Student: The target is a PadR N-terminal domain-containing transcription regulator from the TACK group.

Target sequence: MMFLEKISREMRERIVKGFLDIAIMAKLREGNPMSGYDVIAFVHEEFGILLSSGTVYSVLYSMERNGLVRGMWTKRKRVYKLTGRGEEIIKAVLNLIEEIQKTVKLLIGSK

Starting binder: MSVEELTEEFVEGFKQRLEDFKEDFEEFFKEIADEEIKEELKEVFKEVLNKFFDIVKRAVKDDE

Computed backbone of the complex, before any changes:
Amino acid sequence: MMFLEKISREMRERIVKGFLDIAIMAKLREGNPMSGYDVIAFVHEEFGILLSSGTVYSVLYSMERNGLVRGMWTKRKRVYKLTGRGEEIIKAVLNLIEEIQKTVKLLIGSK
Amino acid sequence: MSVEELTEEFVEGFKQRLEDFKEDFEEFFKEIADEEIKEELKEVFKEVLNKFFDIVKRAVKDDE
Repeated sequence: MMFLEKISREMRERIVKGFLDIAIMAKLREGNPMSGYDVIAFVHEEFGILLSSGTVYSVLYSMERNGLVRGMWTKRKRVYKLTGRGEEIIKAVLNLIEEIQKTVKLLIGSK
Repeated sequence: MSVEELTEEFVEGFKQRLEDFKEDFEEFFKEIADEEIKEELKEVFKEVLNKFFDIVKRAVKDDE
């Protein structure tokens, strides 16, 4: 395994974990309830990263405790939907995107 | 607490998360001596965040 490839993968995972709650809320706003496995698949499709189930369920549990999502049982799996609070938060995050992009530009020092 | 107040609380917390995140990656990049490797990693960083921004924008645009 190349050193750059290993570090690159680890950095991608760290970034995704740092914004995982927001990524989940954004995907849920598109309409379909998601299980923890659906989140794992979504992250893999978008970022090329395979998160552990423990990481994903820990985030979903925290989000539910904070009222951002609501879990429900369907037959043999728990799925999550966005709450009204979660919806308002993802809209507020959109309003901050330009500020976030400026912070990133300062961090990496190039355009 | 109203939804608006809870949203403001999350946004303020999110700004602090972003600052902590920035500081963590400043330390990470400082430890990389090879400038070519550092620049490649900065491009990966930008790529991942741009994907994140695209996801958020797509999720909200349907309301417009």

Tutor: None of these binders has been made or tested; every structure and binding effect is a prediction.

Student: The binder's F10 packs against the target's I22 and I89. Is F10A predicted to be favourable or unfavourable for binding?

Tutor: Strongly unfavourable. Alanine only grazes the target's V93, probably leaving a hydrophobic hollow unfilled.

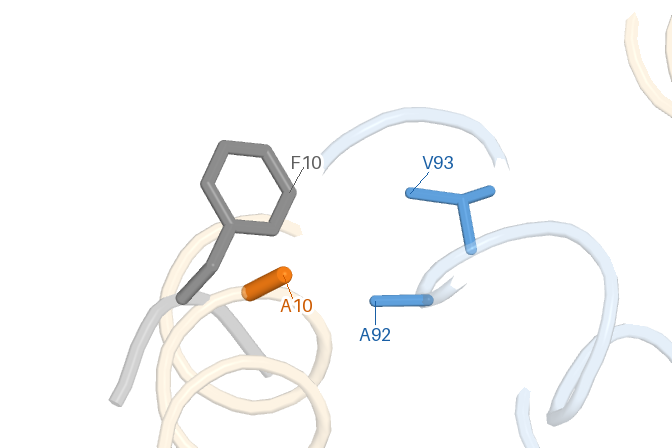
F10A near the target's A92 and V93, with the old binder laid onto the new pose (old side chain gray, new orange, target residues blue). Throughout, dashed lines are the polar contacts of just the one model drawn; the discussion ignores those that don't recur across predictions.

Student: I claim that F10L, replacing that same ring, gives a better predicted binder than the starting design. Do you agree?

Tutor: I disagree; it is predicted to bind worse, though less drastically than alanine. Leucine touches the target's R85 and I89 but misses I22. The site seems to need the ring's bulk and reach.

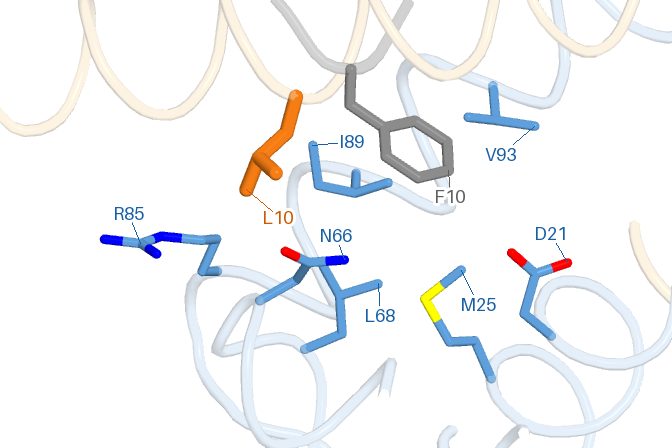
F10L among target residues including M25, R85, I89 and V93.

Student: The binder's F25 rests on the target's M11, R14, I15 and L107. What happens to predicted binding with F25Y?

Tutor: It probably deteriorates. Tyrosine keeps no steady target contact, and the binder's neighbouring K22 and E26 lose packing. The added hydroxyl may fit poorly in this snug, largely nonpolar setting.

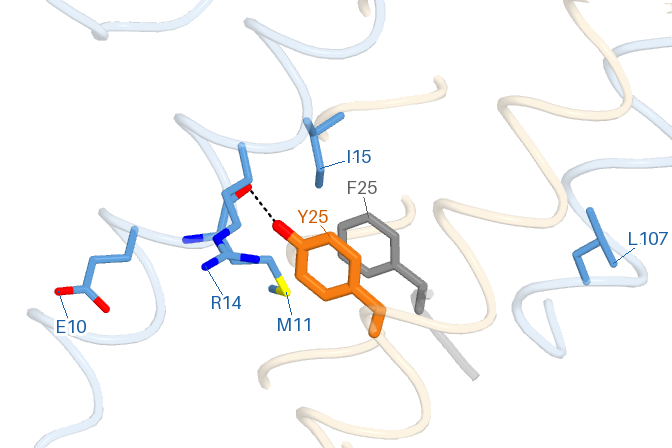
F25Y with the target's E10, M11, R14, I15 and L107.

Student: E43, in the binder's second helix, has no steady target contact. Would swapping in E43Q be a predicted upgrade?

Tutor: No, more of a wash. Glutamine makes no lasting contact either, so the charge here seems unimportant.

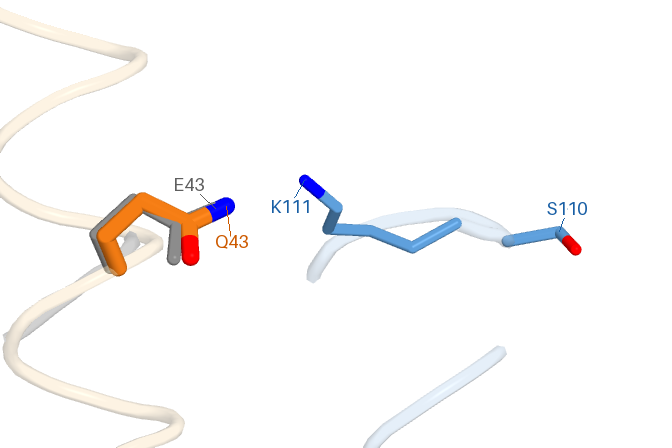
E43Q with the target's S110 and K111.

Student: The binder's L41 packs on the target's L4, I7, S8 and M11. Is L41T expected to be favourable or unfavourable?

Tutor: Neither; it looks neutral. Threonine only brushes the target's F3, L4, I7 and M11. New packing by the binder's F10 and V11 may compensate, or this patch may contribute little.

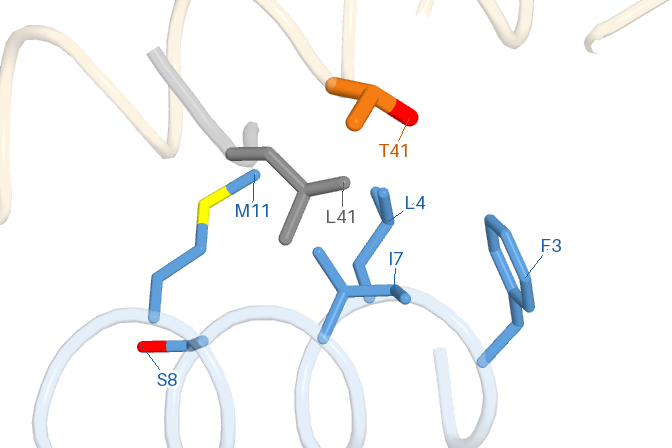
L41T facing the target's F3, L4, I7, S8 and M11.

Student: The binder's R58 forms a salt bridge with the target's E30. Suppose I claim R58K improves predicted binding.

Tutor: I disagree; it comes out about equal. Lysine keeps the charge but holds no steady contact, suggesting the bridge is dispensable.

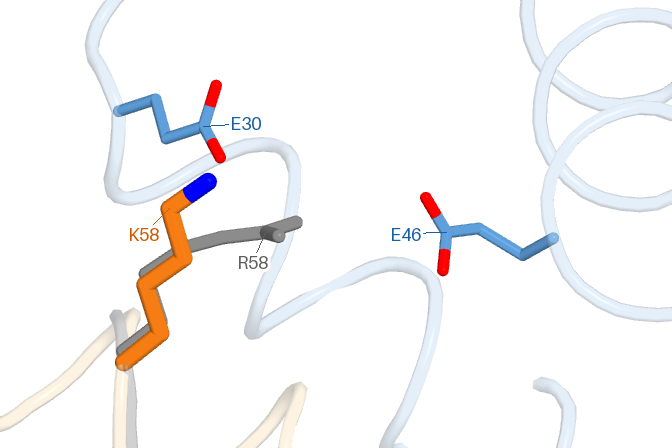
R58K with the target's E30 and E46.

Student: The binder's F45 lies against the target's M11, I15, V104, L107 and I108. What does F45E do to modelled binding?

Tutor: It probably weakens it. Glutamate retains only the target's I15 and I108. Placing a charge among nonpolar side chains likely costs both packing and hydration.

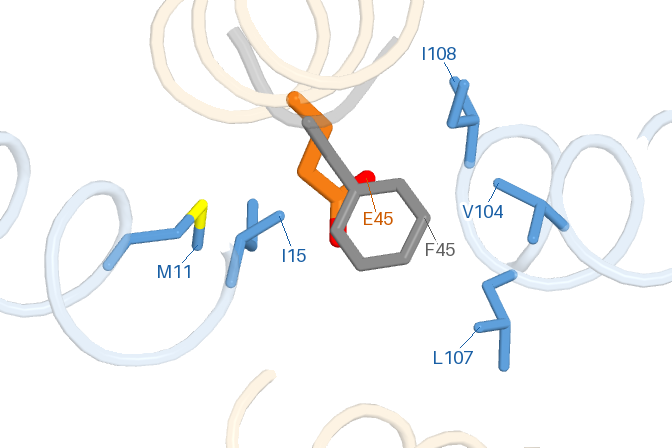
F45E amid the target's M11, I15, V104, L107 and I108.

Student: The binder's E40 touches the target's L4. Would E40K be an upgrade in the predictions?

Tutor: No, it makes little difference. Lysine just skims that leucine, which has no charge to favour either sign.

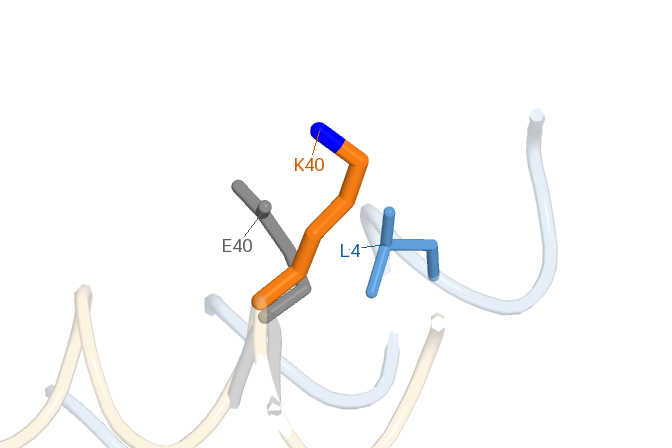
E40K beside the target's L4.

Student: T7, in the binder's first helix, sits on the target's I89. Is T7I computed to help or hurt binding?

Tutor: It hurts. Isoleucine meets the target's A92 instead, and several binder contacts elsewhere disappear. The larger side chain may nudge the helix out of place. The working design is still the starting sequence.

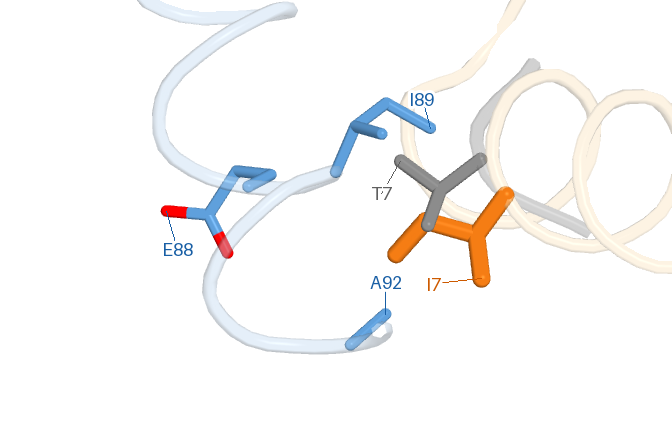
T7I near the target's E88, I89 and A92.

Student: The binder's V48 packs on the target's R12, I15 and F47. My claim is that V48E beats the working design in predicted binding.

Tutor: Agreed, it is predicted to bind better. Glutamate packs along the target's R12, forms a salt bridge with it and hydrogen-bonds to S8. Unlike at binder position 45, the charge finds polar partners, which probably repay the lost hydrophobic contact. V48E enters the working design.

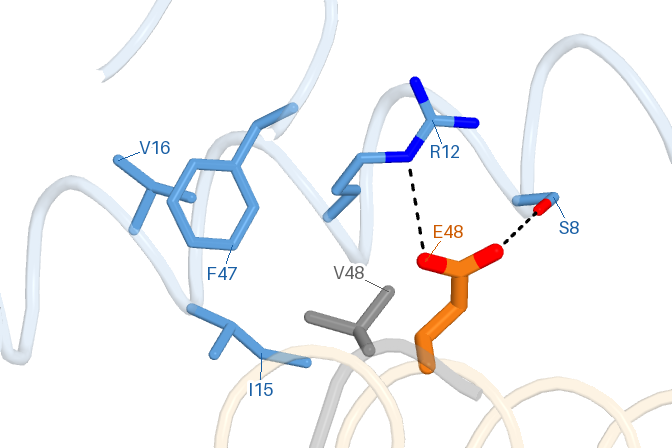
V48E with the target's S8, R12, I15, V16 and F47.

Student: The binder's F21 now contacts the target's R14, I15 and F19. What happens to predicted binding with F21L?

Tutor: It probably improves. Leucine touches those residues only lightly, but the binder's D24 gains a salt bridge to the target's R14, and the binder's F45 gains packing on the target's I15. Removing the ring may let its neighbours settle better. F21L is kept.

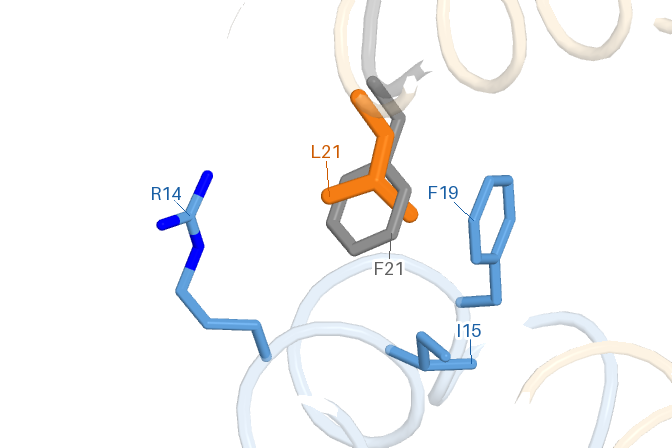
F21L against the target's R14, I15 and F19.

Student: The binder's V44 sits on the target's S8 and M11. Would V44E be a modelled upgrade?

Tutor: No, it is roughly a tie. Glutamate keeps that packing and hydrogen-bonds to the target's S8. With no salt bridge, the gain may only offset the water it sheds.

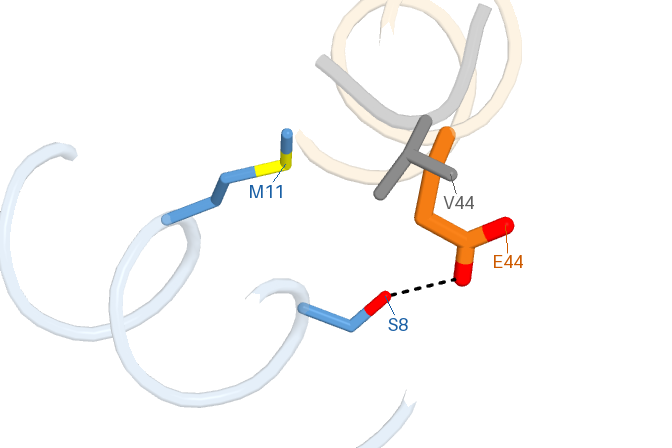
V44E beside the target's S8 and M11.

Student: The binder's T7 still rests on the target's I89. Is T7F predicted to be favourable or unfavourable?

Tutor: Unfavourable. Like isoleucine, phenylalanine moves to the target's A92, and the binder's V11 loses its contact there. Both results suggest little room for extra hydrophobic bulk.

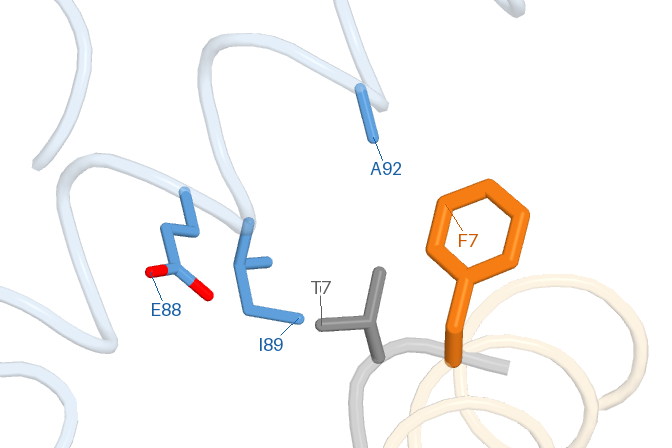
T7F near the target's E88, I89 and A92.

Student: The binder's E43 remains without a steady partner. I claim E43Y improves predicted binding.

Tutor: I disagree; it is about equal. Tyrosine finds no steady partner either, so this position seems to lie outside the interface.

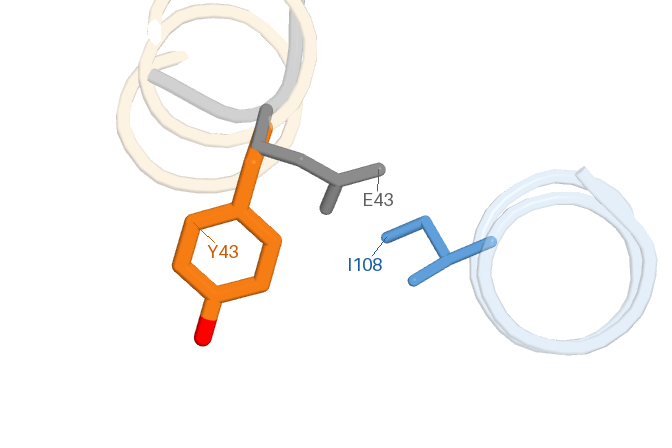
E43Y with the target's I108.

Student: The binder's F53 packs on the target's I97 and Q101. How does predicted binding respond to F53H?

Tutor: It probably deteriorates. Histidine touches the same residues, but its smaller, more polar ring likely suits the isoleucine less well. The binder's D54 also loses a hydrogen bond to the target's Q101, and the binder's K57 a salt bridge to the target's E98.

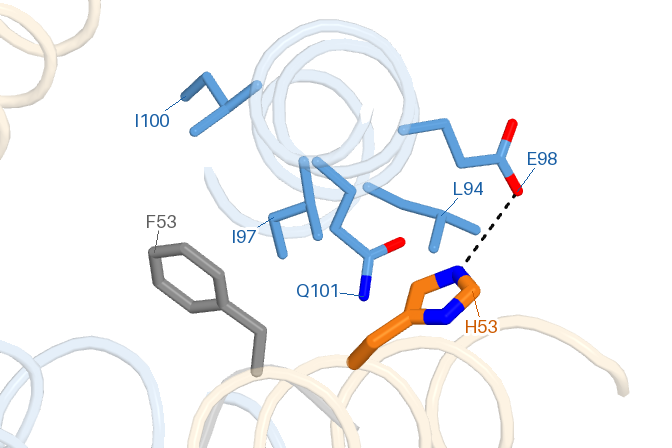
F53H with the target's L94, I97, E98, I100 and Q101.

Student: The binder's L41 now touches the target's L4, I7 and M11. Would L41F be a predicted upgrade?

Tutor: No, another wash. The ring packs on the target's F3, L4 and I7. As threonine is also neutral, size seems to matter little here.

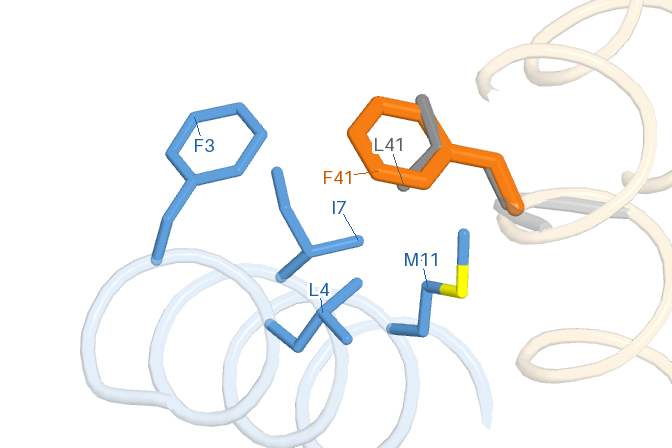
L41F facing the target's F3, L4, I7 and M11.

Student: In the working design, the binder's F25 packs on the target's M11 and R14. Is F25Y expected to be favourable or unfavourable here?

Tutor: Favourable, so it is kept. This time tyrosine holds those contacts, and the binder's L49 reaches the target's L106. With V48E and F21L present, the hydroxyl may have more room, though the contacts do not really explain the gain. The same mutation can evidently fare differently in different backgrounds.

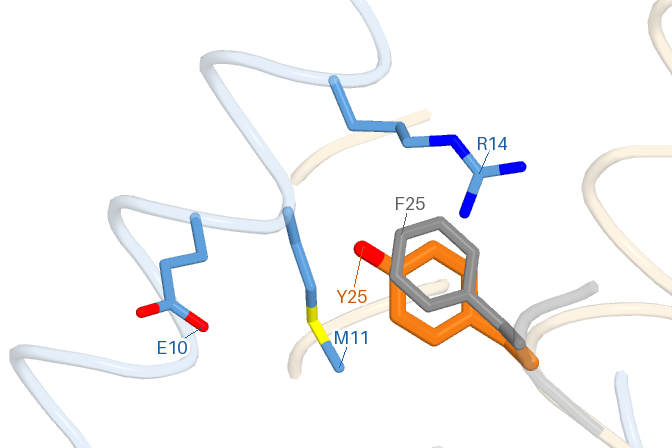
F25Y with the target's E10, M11 and R14.

Student: V60, in the loop ending the binder, touches the target's R29 and L94. I claim V60K gives a better predicted binder than the working design.

Tutor: Agreed, and it is carried forward. Lysine packs on the target's L94 and N95, hydrogen-bonds to N95 and forms a salt bridge with E98. Its long chain probably preserves nonpolar contact while delivering a charge to partners valine cannot engage.

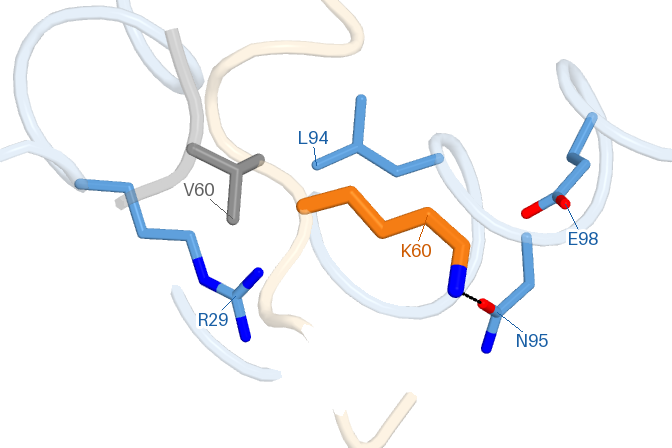
V60K with the target's R29, L94, N95 and E98, the old binder laid onto the new pose.

Student: The binder's L18 packs on the target's F19 and I100. What happens to predicted binding with L18I?

Tutor: It probably stays level. Isoleucine loses the target's I100 but keeps F19, which may be enough. The working design retains leucine.

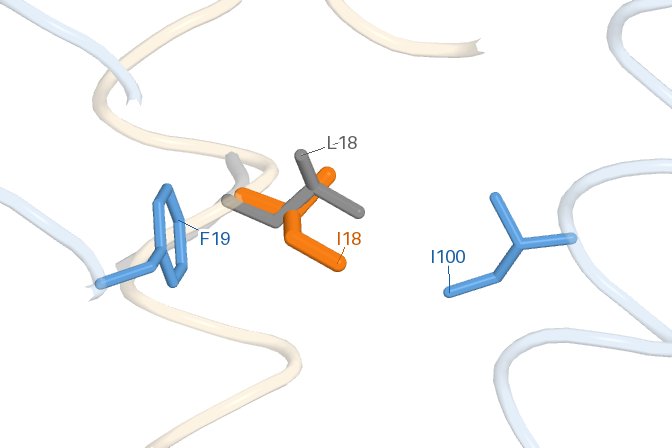
L18I with the target's F19 and I100.

Student: Which design is best overall?

Tutor: The one carrying V48E+F21L+F25Y+V60K. It is predicted to bind far better than the start, with a confidently modelled interface.

Final binder: MSVEELTEEFVEGFKQRLEDLKEDYEEFFKEIADEEIKEELKEVFKEELNKFFDIVKRAKKDDE

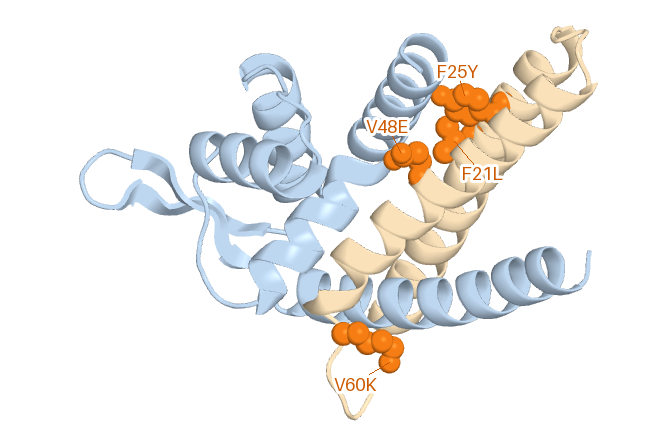
The final complex, with the target pale blue, the binder pale orange and side chains that differ from the start as orange spheres.

Student: What does this target want from a binder?

Tutor: The predictions favour a hydrophobic core with well-matched charges around it. Phenylalanine suits binder positions 10, 45 and 53, facing the target's I22 and I89, its M11, and its I97 respectively. The binder's F14 and F52 also pack extensively around the target's F19, though no variant probes them.

At the margins, they favour glutamate at binder position 48 for the target's R12 and S8, and lysine at 60 for the target's N95 and E98. Leucine is preferred over phenylalanine at binder position 21, and tyrosine at 25 helps only in the background containing V48E and F21L.

They disfavour shrinking the binder's F10, making F45 charged or F53 more polar, and putting larger hydrophobic residues at T7. Binder positions 18, 40, 41, 43, 44 and 58 tolerate the mutations tried, with no clear predicted gain.